# Designing a minibinder for a Bundooravirus single-stranded binding protein

The target was the single-stranded binding protein from Bundooravirus.

Target sequence: MAKENTTELVNKEDVEQLPVQTIVEDGDDFIIYKDENGKFQRKKKYQQYFSFETKDRAEKIELFNLMDGEDSDREDVKSMNDSENTVINVDRVIFNPYDRINEDTGFREFGVISYLFDDKQGLIYVTSSKSANHTLNEFFKKFGYPHEEGYVPVQVQVKKKPAPNGTGKQVVLKIVG

Starting binder: SRTYVLDIENKKTGETDTYDVEVERGEDEGNGEVIVDITAFNRRTLEELPGSIEYKLKEADKVMNYSDQQIEDVVQHYL

Computed backbone of the complex, before any changes:
Amino acid sequence: MAKENTTELVNKEDVEQLPVQTIVEDGDDFIIYKDENGKFQRKKKYQQYFSFETKDRAEKIELFNLMDGEDSDREDVKSMNDSENTVINVDRVIFNPYDRINEDTGFREFGVISYLFDDKQGLIYVTSSKSANHTLNEFFKKFGYPHEEGYVPVQVQVKKKPAPNGTGKQVVLKIVG
Amino acid sequence: SRTYVLDIENKKTGETDTYDVEVERGEDEGNGEVIVDITAFNRRTLEELPGSIEYKLKEADKVMNYSDQQIEDVVQHYL
């Protein structure tokens, strides 16, 4: 459920006395916090989404271990970014947002970890790529989410192309069927 | 990750908006390459403009130290 609910006006001078990484406004669609440079940053709020209902306690435990637990070495779980050109049938999806302090850098990080279930192949593709997550959400918003009746699994594929400045490869999620 | 607050003119429309930009470096995937996400959030429209770029580790380190102008140039490609 969204938490717009109790957004308060904040006096700028009072906020400048707060420690870094302090959330100073928690709205429905964004938060404001004091970043590592002492500047106020706005971040989009991501919402958790499951395209399916969990059937029983065993499935809930399995999903918890997949998302938050100790299952990092499963053979059926693949990095989507390492699966360039592989066609993924998106039968079910989880968008699992995170808001955490990176223990190595000390900086606050916001984003979404997406789990794309290709049930026909028995594989789960995982990505935190914000570009890929954006493309999926834009497609689902326009054409329907996987929980909706009549959903036809979308087929997606990671492509990599030269970045505009010539260094690195732009990672693009292409909808291919 | 590094963050920026930038006023960026959309060269197609002439409109200038304030963006919150985050540059987040992913983990080394074991092959010497890493995904860097550069995401621009438009404060007026609430639209998010993400970009994901795979870099060699040394190049990713340079990106993590980009100037305001270098970041604006990247965001301009998303507009």
């Amino acid at each position: 459920m969204a938490k717009e609910n109790t957004t308060e006006l904040v006096n700028k001078e009072d906020v400048e006395q707060l420690p870094v990484q302090t959330i100073v406004e928690d709205g429905d669609d964004f938060i404001i916090y004091k970043d590592e440079n002492g500047k106020f940053q706005r971040k989009k709020k991501y919402q958790q989404y499951f395209s399916f209902e969990t059937k029983d306690r065993a499935e809930k435990i399995e999903l918890f271990n997949l998302m938050d637990g100790e299952d990092s070495d499963r053979e059926d779980v693949k990095s989507m970014n390492d699966s360039e050109n592989t066609v993924i049938n998106v039968d079910r999806v989880i968008f699992n947002p995170y808001d955490r302090i990176n223990e190595d850098t000390g900086f606050r990080e916001f984003g979404v970890i997406s789990y794309l279930f290709d049930d026909k192949q028995g594989l789960i593709y995982v990505t935190s790529s914000k570009s890929a997550n954006h493309t999926l959400n834009e497609f689902f918003k326009k054409f329907g989410y996987p929980h909706e009746e009549g959903y036809v699994p979308v087929q997606v594929q990671v492509k990599k192309k030269p970045a505009p400045n010539g260094t690195g490869k732009q990672v693009v999620l292409k909808i291919v069927g | 990750s590094r963050t920026y607050v930038l006023d960026i003119e959309n060269k197609k429309t002439g409109e200038t908006d304030t963006y919150d930009v985050e540059v987040e470096r992913g983990e080394d995937e074991g092959n010497g390459e890493v995904i860097v996400d550069i995401t621009a959030f438009n404060r007026r429209t609430l639209e998010e403009l993400p970009g994901s770029i795979e870099y060699k580790l040394k190049e990713a380190d340079k990106v993590m130290n980009y100037s305001d102008q270098q970041i604006e140039d990247v965001v301009q490609h998303y507009l």

All structures and outcomes were computed rather than measured, with each effect inferred by comparing predicted interfaces.

## The binder's strands

Let's talk about trial 1, Arg2Lys with Ile53Thr. It badly hurt predicted binding relative to the starting design. The binder's Arg2, on strand 1, had only grazed the target's Glu36, whereas Ile53, on strand 4, had nestled against the target's Ala163, Gly168 and Lys169. The variant could not be placed reliably. Smaller, polar threonine may have filled that site poorly, though the replacements were not separated.

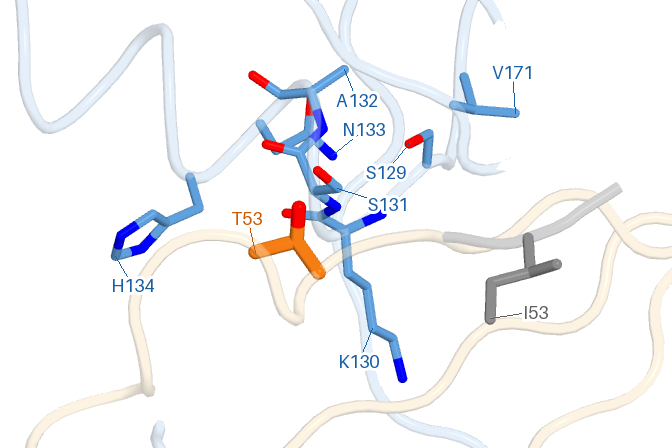
Ile53Thr overlaid on the earlier pose near the target's Ser129, Lys130 and Val171, with the old side chain gray, the new one orange and target residues blue. The close-ups each come from a single predicted structure, whose polar contacts are dashed; some don't hold up in repeat predictions, and the text doesn't count them.

A quick pass on trial 2, Glu22Met with Asp37Gln: predicted binding fell sharply. The binder's Glu22, on strand 2, had formed salt bridges with the target's Lys43 and Lys130, and Asp37, on strand 3, had hydrogen-bonded to the Lys130 backbone. No dependable pose emerged, plausibly because two negative charges vanished beside these lysines.

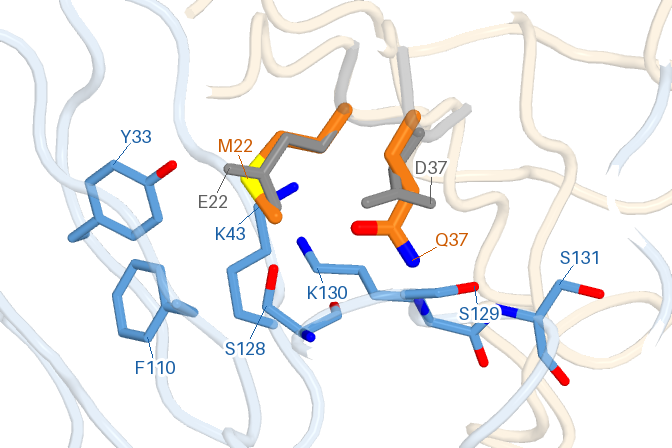
Glu22Met and Asp37Gln overlaid on the earlier pose, with the target's Lys43 and Lys130.

## The binder's helices and the loop at position 27

When Val74Ile and His77Tyr were introduced in trial 3, the modelled complex was tighter. Both sat on the binder's helix 2. Val74 had made no lasting contact, but the longer isoleucine reached the target's Asn165. Tyr77 kept histidine's contact with the target's Pro164 and added Gln170. Aromatic rings stack well on proline, and fuller coverage of this region probably helped. Both replacements entered the running best.

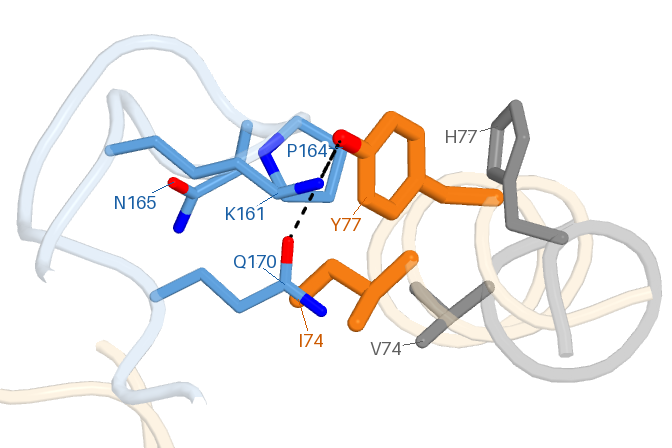
His77Tyr and Val74Ile with the target's Pro164, Asn165 and Gln170.

Predicted binding after trial 4, Glu27Leu with Gly51Ile, was improved. The binder's loop residue 27 traded a salt bridge with the target's Arg100 for packing against Tyr98, Arg100, Glu109 and Ile113. Leucine can cover the carbon-rich stems of charged residues as well as nonpolar ones. On strand 4, Gly51 had brushed the target's Ser131, while Ile51 found no regular partner, although it may have stiffened the strand. The pose also shifted, bringing the binder's Met64 onto the target's Phe107, so credit could not be assigned. Both replacements were carried forward.

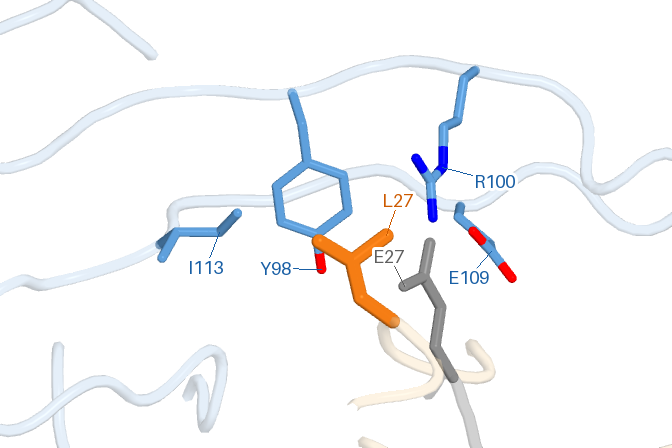
Glu27Leu with the target's Tyr98, Arg100, Glu109 and Ile113.

Trial 5 compared Met64Glu and Tyr78Phe with the running best, and the computed outcome was negative for binding. On the binder's helix 1, Glu64 kept little of methionine's contact with the target's Phe107. On helix 2, Phe78 met the target's Pro164 and Gln170 just as tyrosine had. A carboxylate suits an aromatic face poorly, making Met64Glu the likelier cause, though the binder's Leu27 also slipped off the target's Arg100 and Glu109.

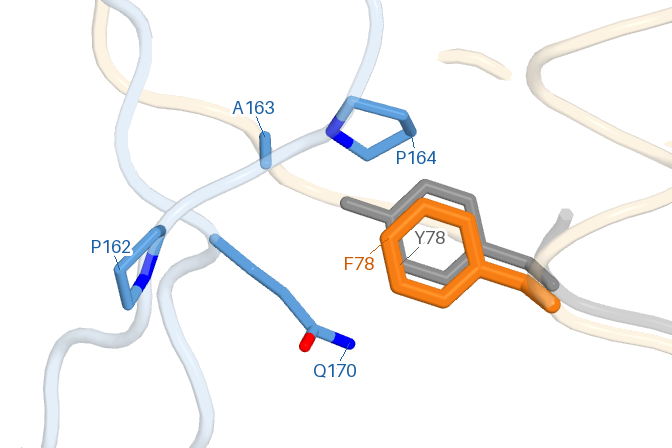
Tyr78Phe with the target's Pro164 and Gln170.

## Strand 4 and its neighbours

It was Ser52Asp with Asp73Ile that trial 6 evaluated, and the result was predicted to bind far more loosely than the running best. The binder's Ser52 had hydrogen-bonded to the target's Ser129 and to the backbones of Lys130 and Ser131, while its own backbone paired with Val171. Asp73, on helix 2, had scarcely reached the target's Asn165. No trustworthy pose remained. Aspartate, larger and unable to donate a side-chain hydrogen bond, probably disrupted the serine's network.

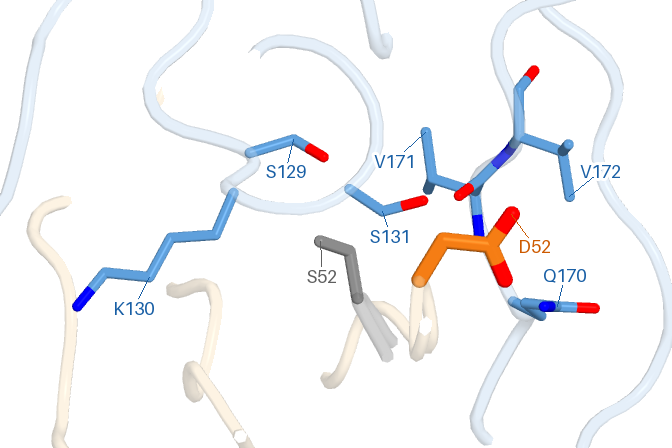
Ser52Asp overlaid on the earlier pose, with the target's Ser129, Lys130, Ser131 and Val171.

Let's turn to trial 7, Phe41Met with Glu54Lys. It severely weakened predicted binding. The binder's Phe41, on strand 3, had rested on the target's Ile32 and Arg42. Glu54, on strand 4, had formed a salt bridge with the target's Lys160 and a backbone hydrogen bond with Lys169, despite lying near Asp82. The variant's placement was uncertain, but losing the bridge and setting a positive charge beside Lys160 was a plausible cause.

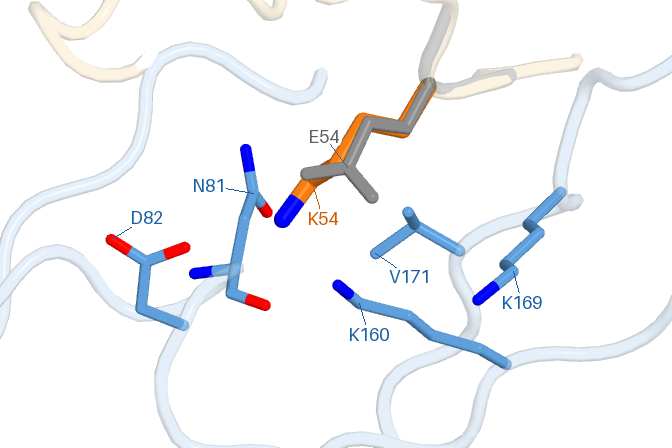
Glu54Lys overlaid on the earlier pose, with the target's Asp82, Lys160 and Lys169.

A quick pass on trial 8, Ile53Arg with Asp73Glu: modelled binding suffered greatly, and no credible pose was found. The change at the binder's position 73 was mild and affected only a glancing contact with the target's Asn165. Suspicion therefore fell on Arg53, long and charged where compact isoleucine had fitted against the target's Ala163, Gly168 and Lys169.

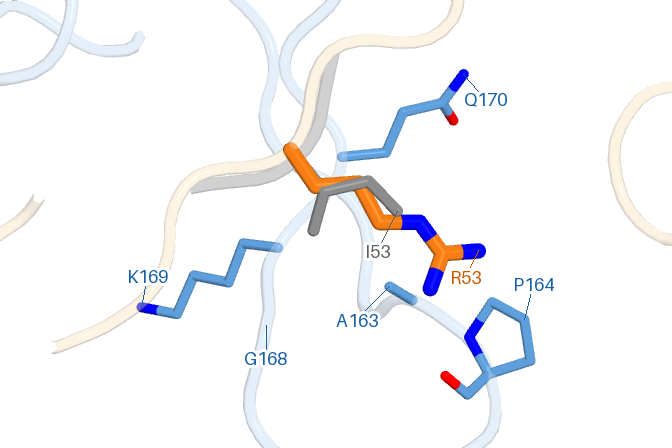
Ile53Arg overlaid on the earlier pose, with the target's Ala163, Gly168 and Lys169.

When Phe41Tyr and Asp73Ser were introduced in trial 9, the predicted complex was about as tight as before. The binder's Tyr41 stayed on the target's Arg42 but left Ile32, and Ser73 gave up the faint contact with Asn165. The salt bridge from the binder's Glu48 to the target's Arg42 also disappeared. These contacts were apparently dispensable, and the running best stayed unchanged.

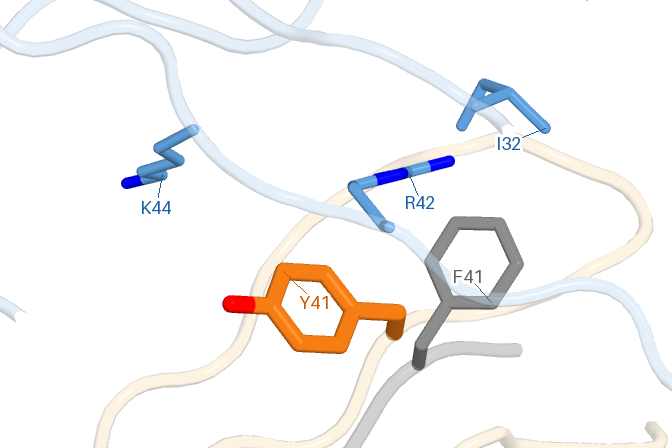
Phe41Tyr with the target's Ile32, Arg42 and Lys44.

Predicted binding after trial 10, Phe41Arg with Glu54Tyr, was greatly reduced. In a shifted pose, the binder's Arg41 left the target's Ile32 and Arg42 for a salt bridge with Asp14, close to the like-charged Lys12. Tyr54 kept the backbone bond to the target's Lys169 and lay against Asn81 and Val171, but lost the bridge to Lys160. As in trial 7, both the ring at 41 and the acid at 54 were gone, so either loss could have been responsible.

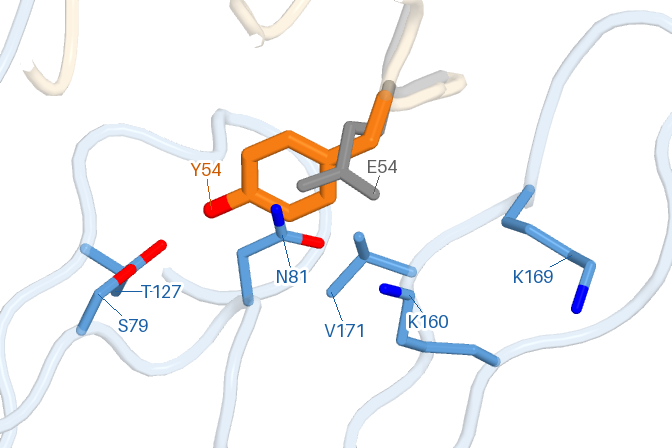
Glu54Tyr with the target's Asn81, Lys160, Lys169 and Val171.

## The patch around the target's Tyr98

Trial 11 compared Leu27Tyr and Leu46Lys with the running best, and the computed outcome was strongly negative for binding. The binder's Leu46, on strand 4, had only skimmed the target's Glu25, whereas Leu27 had fitted among Tyr98, Arg100, Glu109 and Ile113. With no reliable pose to inspect, crowding by the rigid tyrosine ring was only a hypothesis.

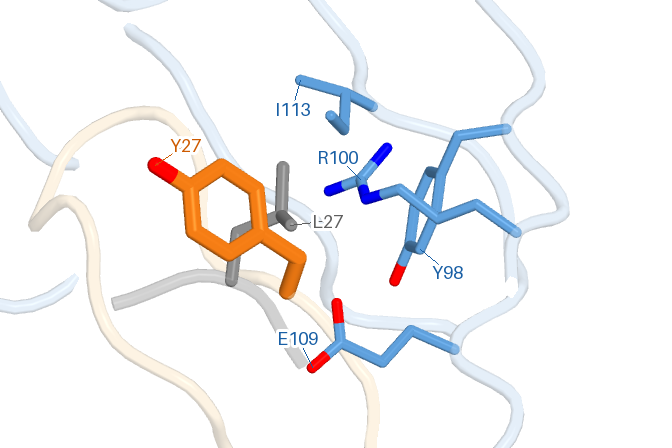
Leu27Tyr with the target's Tyr98, Arg100, Glu109 and Ile113.

It was Leu27Phe with Ile53Met that trial 12 evaluated, and the result was predicted to be a much looser binder, without a settled pose. Both replacements kept nonpolar character but changed shape, one beside the target's Tyr98 and the other beside Ala163. This suggested that hydrophobicity alone was insufficient at one or both sites.

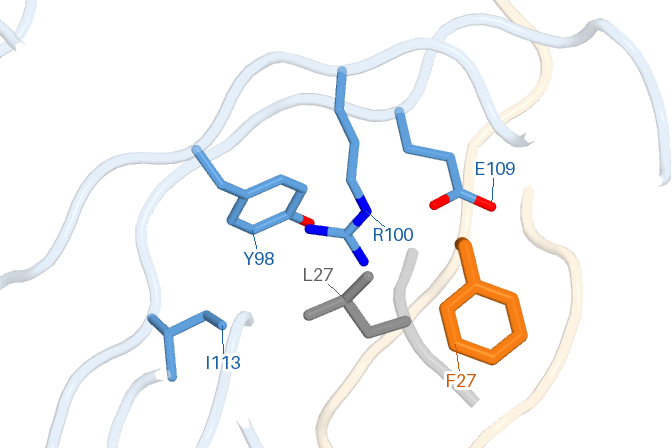
Leu27Phe with the target's Tyr98, Arg100, Glu109 and Ile113.

## The rim and the strands around the target's Lys130

Let's talk about trial 13, Arg2Glu with Glu59Met. It did great harm to predicted binding. The binder's Arg2 had by then come to lie on the target's Phe107, and Glu59, on helix 1, had touched Thr167. The variant had no convincing placement. Arginine favors aromatic faces more than glutamate does, but these modest contacts did not fully explain the loss.

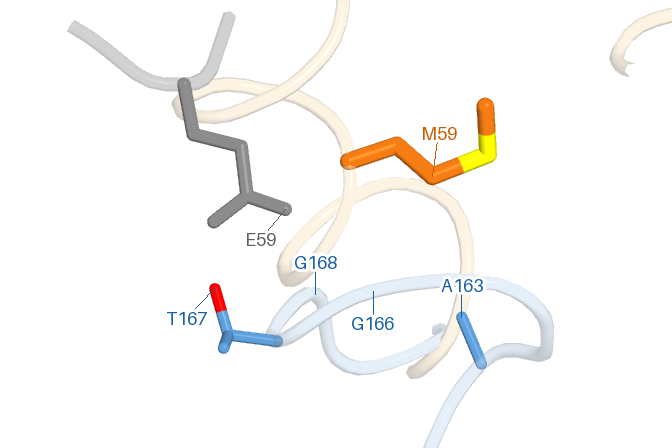
Glu59Met overlaid on the earlier pose, with the target's Gly166, Thr167 and Gly168.

A quick pass on trial 14, Glu33Lys with Thr39Val: predicted binding improved. Both lay on the binder's strand 3. Glu33 had sat near the target's like-charged Asp82, and lysine removed that repulsion without forming a lasting contact. Thr39 had grazed the target's Arg42 and Lys130, while the similarly sized but nonpolar valine settled against Lys130. The pose shifted too, letting the binder's Ser1 meet the target's Thr105, Phe107 and Glu109. Any of these may have helped, and both replacements joined the running best.

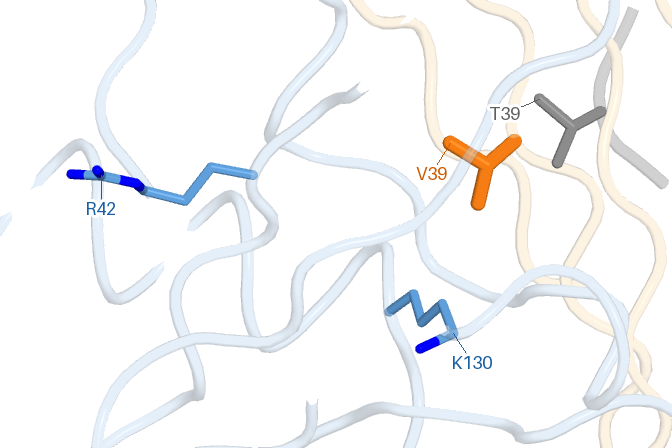
Thr39Val with the target's Arg42 and Lys130.

When Glu22Tyr and Glu29Arg were introduced in trial 15, the modelled complex was far weaker and its pose unreliable. The binder's Glu22 had by then been lying along the target's Val15, Glu16 and Gln17, hydrogen-bonded to the Glu16 backbone. Glu29, in a loop, had lacked a regular partner. Losing the carboxylate at 22 was the likelier cause, consistent with trial 2.

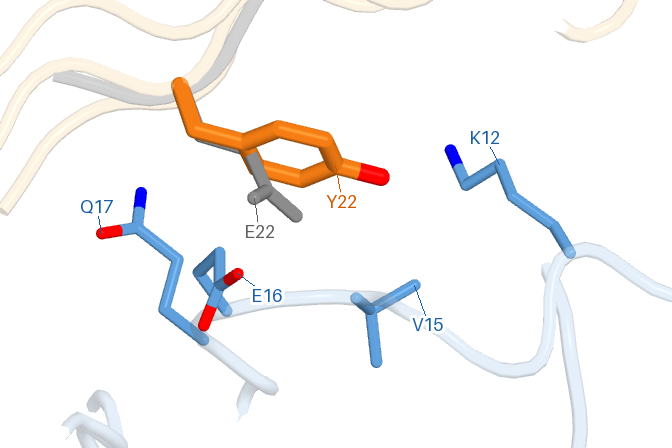
Glu22Tyr overlaid on the earlier pose, with the target's Val15, Glu16 and Gln17.

## What the target wants from a binder

The overall best came from trial 14 and carried Glu27Leu, Glu33Lys, Thr39Val, Gly51Ile, Val74Ile and His77Tyr. It was predicted to bind far better than the start, with a confidently modelled interface.

Final binder: SRTYVLDIENKKTGETDTYDVEVERGLDEGNGKVIVDIVAFNRRTLEELPISIEYKLKEADKVMNYSDQQIEDIVQYYL

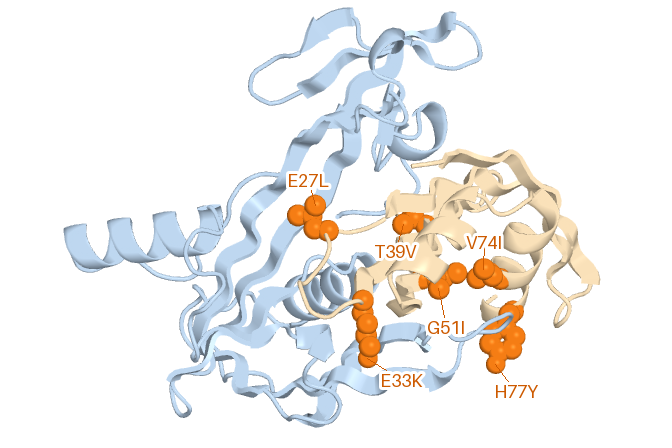
The final complex, with the target pale blue, the binder pale orange and side chains that differ from the start as orange spheres.

Because replacements came in pairs, preferences at single positions remained inferences. The predictions favored an intact strand 4, its backbone paired with the target's Lys169 and Val171. It carried a small hydroxyl at 52 for the target's Ser129, isoleucine at 53 against Ala163 and Gly168, and an acid at 54 for Lys160.

Around the target's Lys130, they favored the binder's acidic Glu24 and Asp37 and nonpolar Val39. They also favored glutamate at 22, leucine at 27 against the target's Arg100, and aromatic rings at 77 and 78 over Pro164. The binder's position 41 tolerated either phenylalanine or tyrosine, and position 73 tolerated serine.

The predictions argued against reshaping the binder's residues 52 to 54, removing the acids at 22 or 37, putting a ring at 27, or placing glutamate at 2, 33 or 64.